The target is a dinitrogenase iron-molybdenum cofactor biosynthesis protein from Heliorestis.

Target sequence: MIRVAVASSDGKVVNQHFGRAKQFLIFEIVEDHFQFLEIRYTSPACTGQDHREGQMSQTIEMLADCRAVFVSQIGPGASEKLLAKGIVPYRIANFIEEAIKEWMVIEGLSFD

Starting minibinder sequence: MNKYVKEILNGGGYDDPYDALMTIQIVFKKEDDKEKFLEVFEIYLKKHKVKRSIAEEVIEDLKFLGESEKFLEKLAEIAKEYAVEDN

In silico complex, binder last:
Amino acid sequence: MIRVAVASSDGKVVNQHFGRAKQFLIFEIVEDHFQFLEIRYTSPACTGQDHREGQMSQTIEMLADCRAVFVSQIGPGASEKLLAKGIVPYRIANFIEEAIKEWMVIEGLSFD
Amino acid sequence: MNKYVKEILNGGGYDDPYDALMTIQIVFKKEDDKEKFLEVFEIYLKKHKVKRSIAEEVIEDLKFLGESEKFLEKLAEIAKEYAVEDN
């Protein structure tokens, strides 16, 4: 079961910074298609007191079943922690459908 | 004007101006209309009283995402002129 996470505030575009995202949309990859699974809610890592490891670690653990996460921006610390958990961060600012399709082509998961 | 952008300009439910501006940029990038994005960027900054730090964050992220120096300079001029001072 292949899953990807998308940082989106509107369900249409990849428009959120990883550290400020309050939700991630989870999609499942099924052969050459993908489908929406669920929304997972989180507290932003940058909540005003600090943007540090405790909150970031909770968000990363929440995504532990995902192969990839799509964001408009991500810091090097968060990127390294995701990679250590086997989650590849992709910086992309596009419509969600286009971002996932492009990723699927790169990964060899598309029949296009 | 794209209907989705029109809704965003009229207060289309974004708490964070960063998210709104990134969405607008994505729409006009797909339409290949950077000049319209420059126009709407100015309108959004003024209408929603966007702080300069937020406008500059958007510009920095667009730089990292590979936008041209010339385009980024035009955005920076607009942010300097029309974004609200931080304090």

All structures and binding effects here are model predictions, and experiments might show something different.

I26F/E57D makes predicted binding much weaker. In the parent sequence, I26 on binder helix 2 rests against target V13, A93, N94 and F95, while E57 on helix 4 forms a salt bridge with target R20. The variant cannot be placed reliably on the target. The ring may be too bulky or aspartate too short, but the two effects cannot be separated.

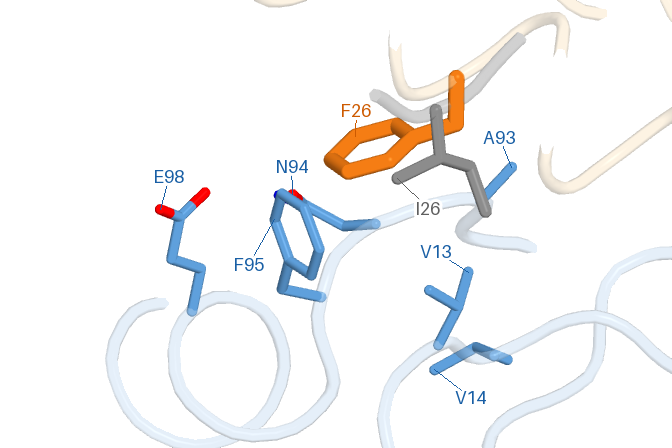
I26F near target V13, A93, N94 and F95, with the old side chain gray, the new one orange and target residues blue. Only one of the repeated predictions is pictured each time, with dashes for its possible hydrogen bonds; a bond that most other predictions lack is treated as absent in the text.

For D19Y/I26N/E57W, the computed verdict is a severely impaired binder. D19, on binder helix 2, ordinarily hydrogen-bonds to target S9 and Q16. The swaps replace both acids with large rings and put a polar amide against a partly hydrophobic patch. Any of these could explain why no dependable complex emerges.

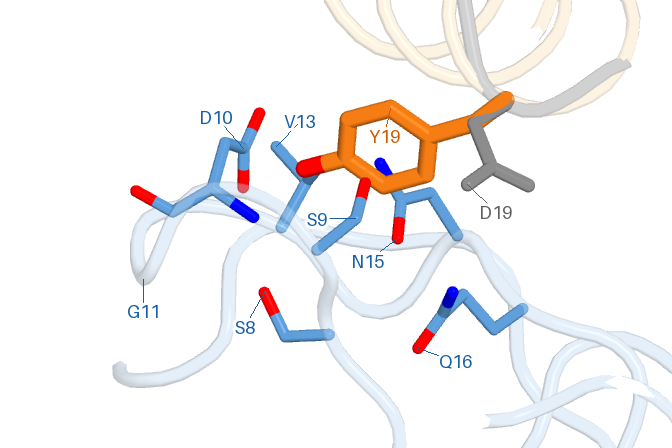
D19Y, laid onto the parent's pose, near target S9, N15 and Q16.

The predicted outcome of Y4N/Y18Q/I26W for engagement of the target is a large loss. In the parent sequence, Y4 on helix 1 hydrogen-bonds to target D10 and lies against K12, and Y18 on helix 2 hydrogen-bonds to target S72. The variant's position is unresolved, so crowding by tryptophan and loss of the tyrosines both remain possible causes.

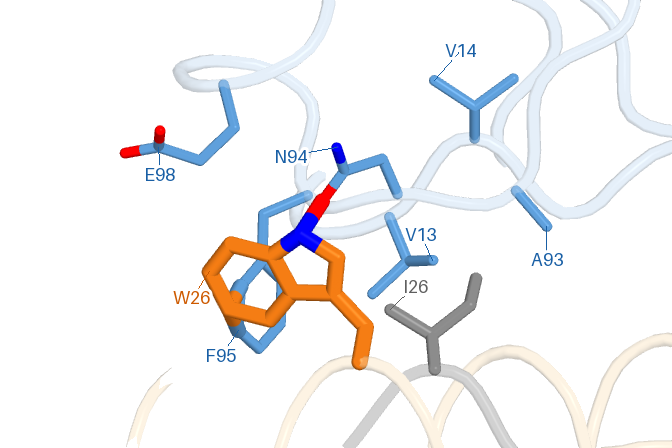
I26W near target V13, A93, N94 and F95.

In the modelled complex, K30L/E57Y is an affinity-reducing change. K30, on binder helix 2, lies against target F95. Leucine could in principle pack there too, but it lacks lysine's reach and charge, and tyrosine at 57 cannot form a salt bridge with target R20. No trustworthy arrangement shows which matters more.

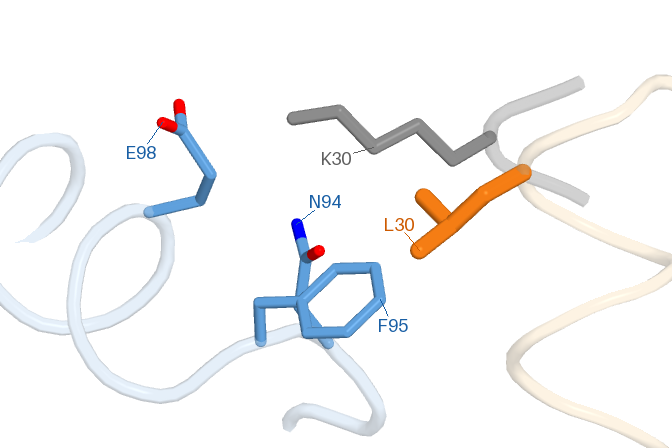
K30L near target N94, F95 and E98.

With K30Y/D61E, the prediction is sharply reduced binding. D61, on binder helix 4, both touches and hydrogen-bonds to target Q73 in the parent sequence. Glutamate keeps the charge but may overshoot that partner, while tyrosine may be too rigid beside target F95. The binding mode is too uncertain to check either idea.

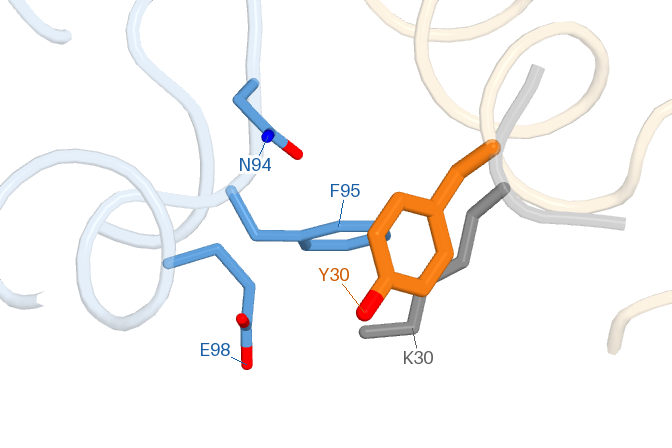
K30Y near target N94, F95 and E98.

Y4F/E57N/F64S looks like a worse binder than the parent sequence in the model. It removes the hydroxyl that bonds to target D10, the charge that pairs with target R20, and the helix 4 ring that lies against target R91. Serine offers little surface to an arginine side chain, although without a credible complex no single swap can be blamed.

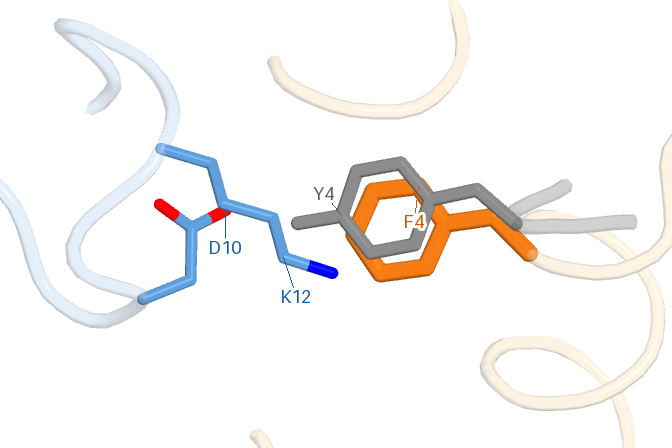
Y4F near target D10 and K12.

D16Y/I26M/L65K makes computed binding far weaker. Binder D16, in a loop, supplies a second salt bridge to target R20, and L65 on helix 4 only grazes target S72, R91, I92 and A93. The variant has no settled placement. It gives up an acid, exchanges branched isoleucine for flexible methionine, and may bring an unwelcome positive charge near target R91.

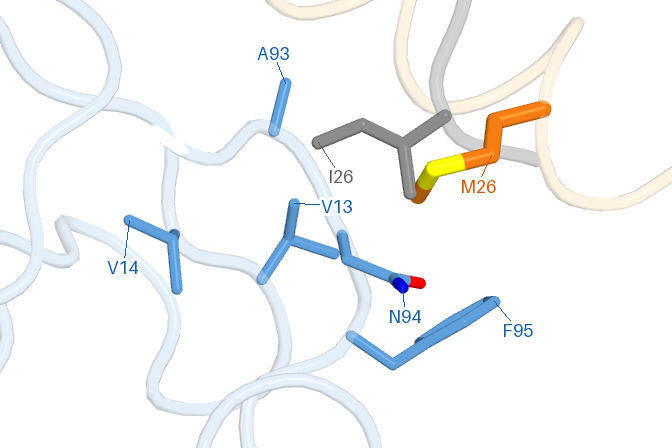
I26M near target V13, A93, N94 and F95.

For Y4N/L65F, the computed verdict is a greatly improved binder. F65 packs against target S72, R91, I92 and A93, which leucine hardly reached. Elsewhere, binder Y18 gains contact with target Q16, and binder D61 gains a salt bridge to target R91. N4 holds no lasting contact, so the bond from tyrosine to target D10 appears dispensable in this setting. The ring at 65 plausibly fills spare space and seats the binder more firmly, though neither swap is tested alone. Both carry forward into the new parent sequence.

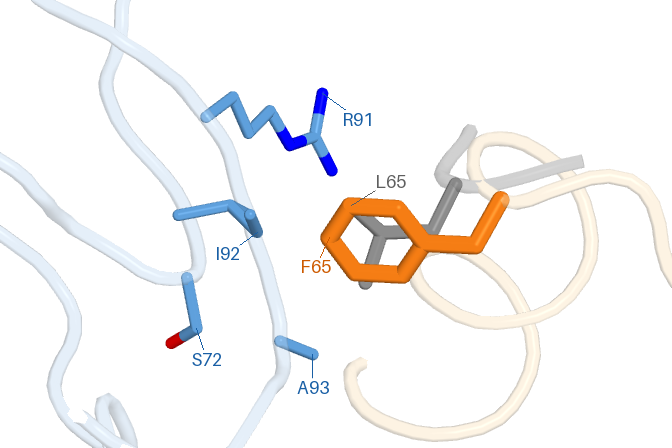
L65F near target S72, R91, I92 and A93.

The expected outcome of D19I/M22L/E57Y for target engagement is a heavy loss. In the parent sequence, binder D19 hydrogen-bonds to target S9 and Q16, with a further backbone-mediated bond to N15, and M22 on helix 2 rests on that same asparagine. No reliable complex forms in the model, perhaps because isoleucine cannot satisfy these polar partners and target R20 again loses an acid.

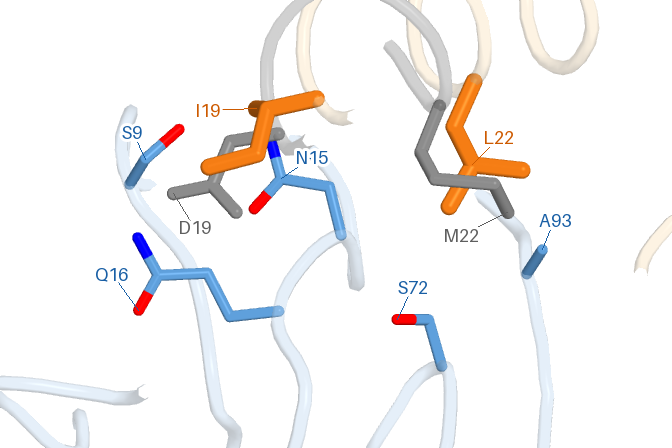
D19I/M22L near target S9, N15 and Q16.

For the modelled complex, I26L/F65M is an affinity-reducing change. L26 retains all four of isoleucine's target partners, whereas M65 keeps only target A93, losing S72, R91 and I92. New contacts from binder D19 to target N15 and from binder T23 to target D10 do not compensate. This pattern suggests that the broad ring at 65 matters, although leucine could also fit less well at 26.

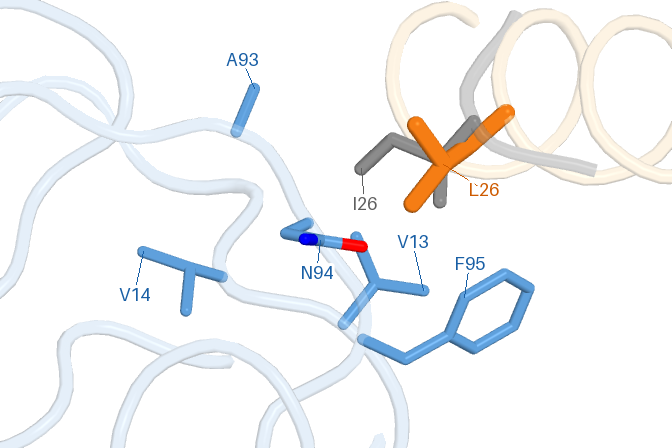
I26L near target V13, A93, N94 and F95.

With D19Q/T23H/F64R, the model predicts greatly reduced binding. Q19 stays against target N15 and Q16 and keeps the backbone-mediated bond, but loses the hydrogen bonds to S9 and Q16. On helix 2, H23 retains threonine's contact with target V13 while trading a hydrogen bond to N15 for one to D10. R64 merely brushes target Q73 and R91. Binder D61 also loses its packing against Q73 and its salt bridge to R91, and binder Y18 loses contact with target Q16. Repulsion between the two arginines could contribute to this widespread loosening.

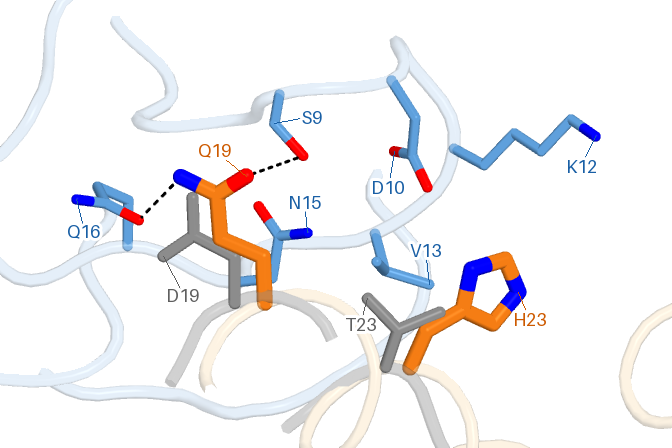
D19Q/T23H near target S9, D10, V13, N15 and Q16.

I26R/F65M looks like a far worse binder than the parent sequence in the prediction, and its placement is indeterminate. Because I26L/F65M shares the methionine and retains a defined complex, the comparison points to arginine as the added burden. A long, charged side chain probably suits the surface around target V13 and F95 poorly.

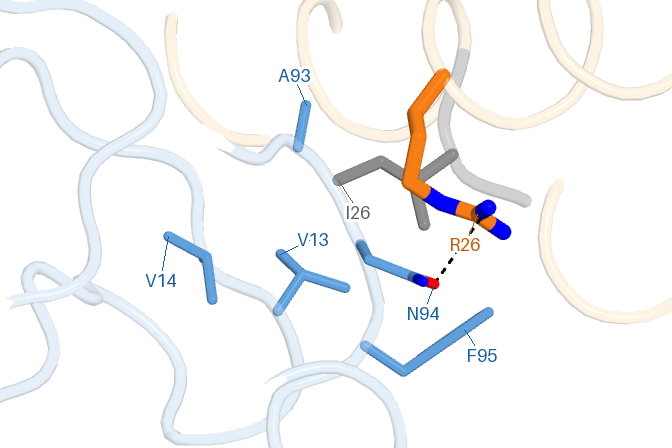
I26R near target V13, A93, N94 and F95.

D19F/E57R makes predicted binding much weaker. Phenylalanine cannot reproduce aspartate's side-chain hydrogen bonds to target S9 and Q16, and arginine puts a like charge where binder E57 paired with target R20. Both are plausible liabilities, though the model offers no firm structure in which to inspect them.

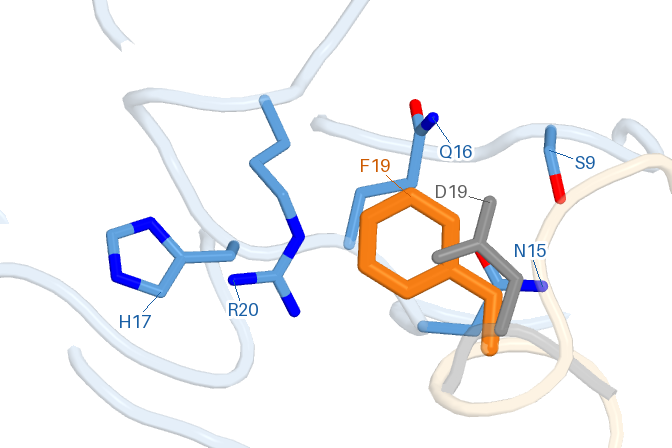
D19F, laid onto the parent's pose, near target S9, N15, Q16 and R20.

For Q25L/I26Y/E57D, the predicted verdict is a badly impaired binder. Q25, on binder helix 2, scarcely reaches target A93, so it has little direct contact to lose. The other swaps echo I26F/E57D, pairing an aromatic ring with a shortened acid, and again no dependable complex appears. Crowding near target V13 and F95, or insufficient reach toward target R20, could be responsible.

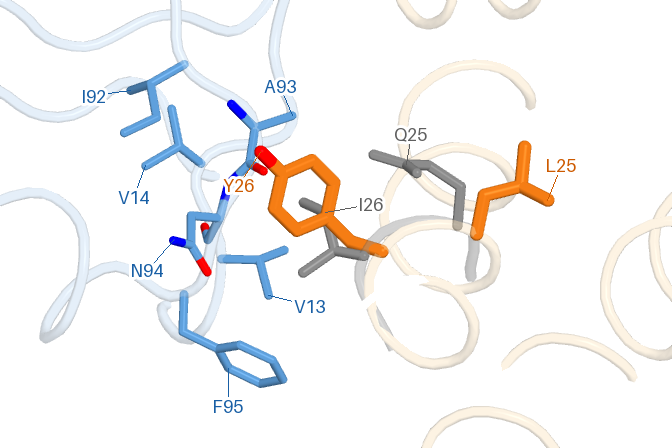
Q25L/I26Y, laid onto the parent's pose, near target V13, A93, N94 and F95.

The computed outcome of Y14L/D61Q for engagement of the target is a large loss. Binder Y14, in a loop, touches and hydrogen-bonds to target D10, whereas leucine lies against target S9 instead. Q61 still packs against target Q73 and hydrogen-bonds to R91 and the backbone of S72, but the salt bridge and the bond to Q73 disappear. Binder Y18 gains a bond to target Q73 while losing contact with Q16, and binder D16 loses its bridge to target R20. Neutral hydrogen bonds seem unable to make up for the lost charge pairs and tyrosine contact.

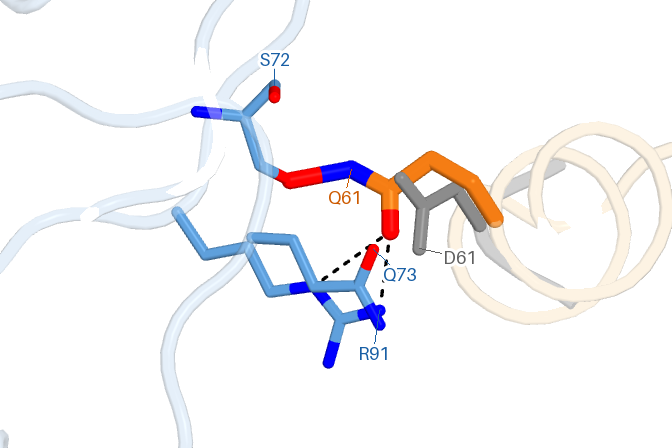
D61Q near target S72, Q73 and R91.

In the modelled complex, D16N/V27A is an affinity-reducing change. Asparagine resembles aspartate in size but lacks its charge, and the salt bridge to target R20 fades to a glancing contact. On helix 2, alanine gives up valine's marginal touch on target F95. The lost charge pair is the likelier cause, though the swaps are not separated.

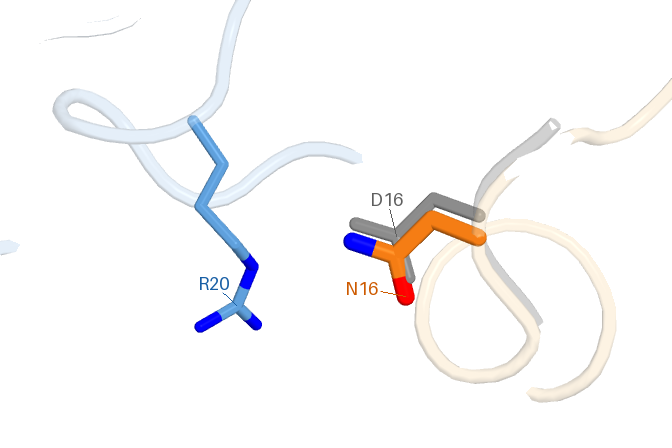
D16N near target R20.

With T23S/V27I/F28Y, the prediction is enhanced binding. S23 gives up threonine's packing against target V13, keeps the hydrogen bond to N15 and adds one to D10. A smaller hydroxyl-bearing residue may reach both partners more easily, although the bond to D10 also appears in variants that fare worse. I27 only skims target F95, as valine did, and neither ring at 28 on helix 2 makes sustained target contact, so contacts reveal no role for those swaps. All three are retained.

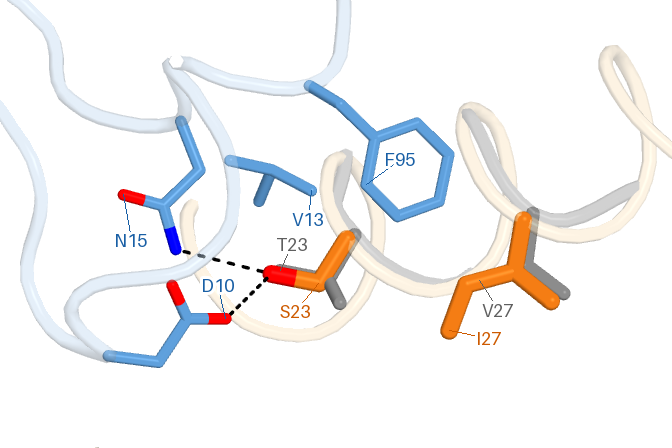
T23S/V27I near target D10, V13, N15 and F95.

The best design overall is Y4N/T23S/V27I/F28Y/L65F, which is predicted to bind far better than the starting minibinder and has a confidently modelled interface.

Final sequence: MNKNVKEILNGGGYDDPYDALMSIQIIYKKEDDKEKFLEVFEIYLKKHKVKRSIAEEVIEDLKFFGESEKFLEKLAEIAKEYAVEDN

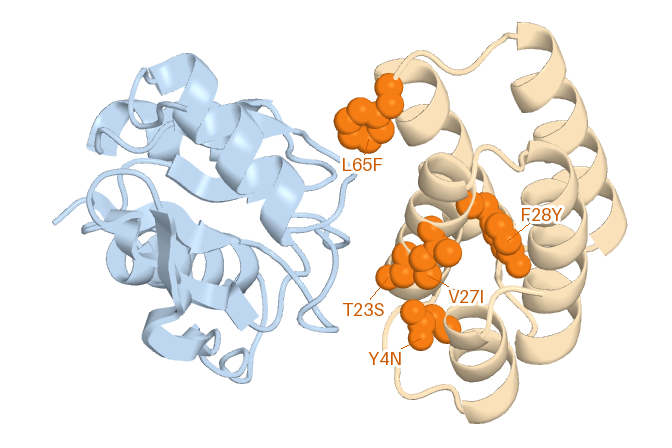
The whole final complex, with the target pale blue, the binder pale orange and side chains that differ from the start as orange spheres.

Against this target, the predictions favor an interface carried by binder helices 2 and 4 and the loop before helix 2, bearing in mind that every swap is judged in combination. The favored packing residues are phenylalanine at 65 against target S72, R91, I92 and A93, phenylalanine at 64 against R91, and a branched aliphatic isoleucine at 26 against V13, A93, N94 and F95. Binder M22 and K30 add contact with target N15 and F95, respectively. Acids are favored opposite the target's arginines, with binder D16 and E57 facing R20 and binder D61 facing R91 and Q73. The polar target loops suit hydrogen-bonding side chains: binder Y14 for D10, Y18 for S72, D19 for S9, and a small hydroxyl at 23 for D10 and N15. Binder position 4 need not touch the target.

The predictions argue against neutralizing or resizing the interface acids, placing positive charge near target R20 or R91, putting aromatic or polar residues at binder position 26, and replacing the rings at 64 and 65 with smaller or more flexible side chains.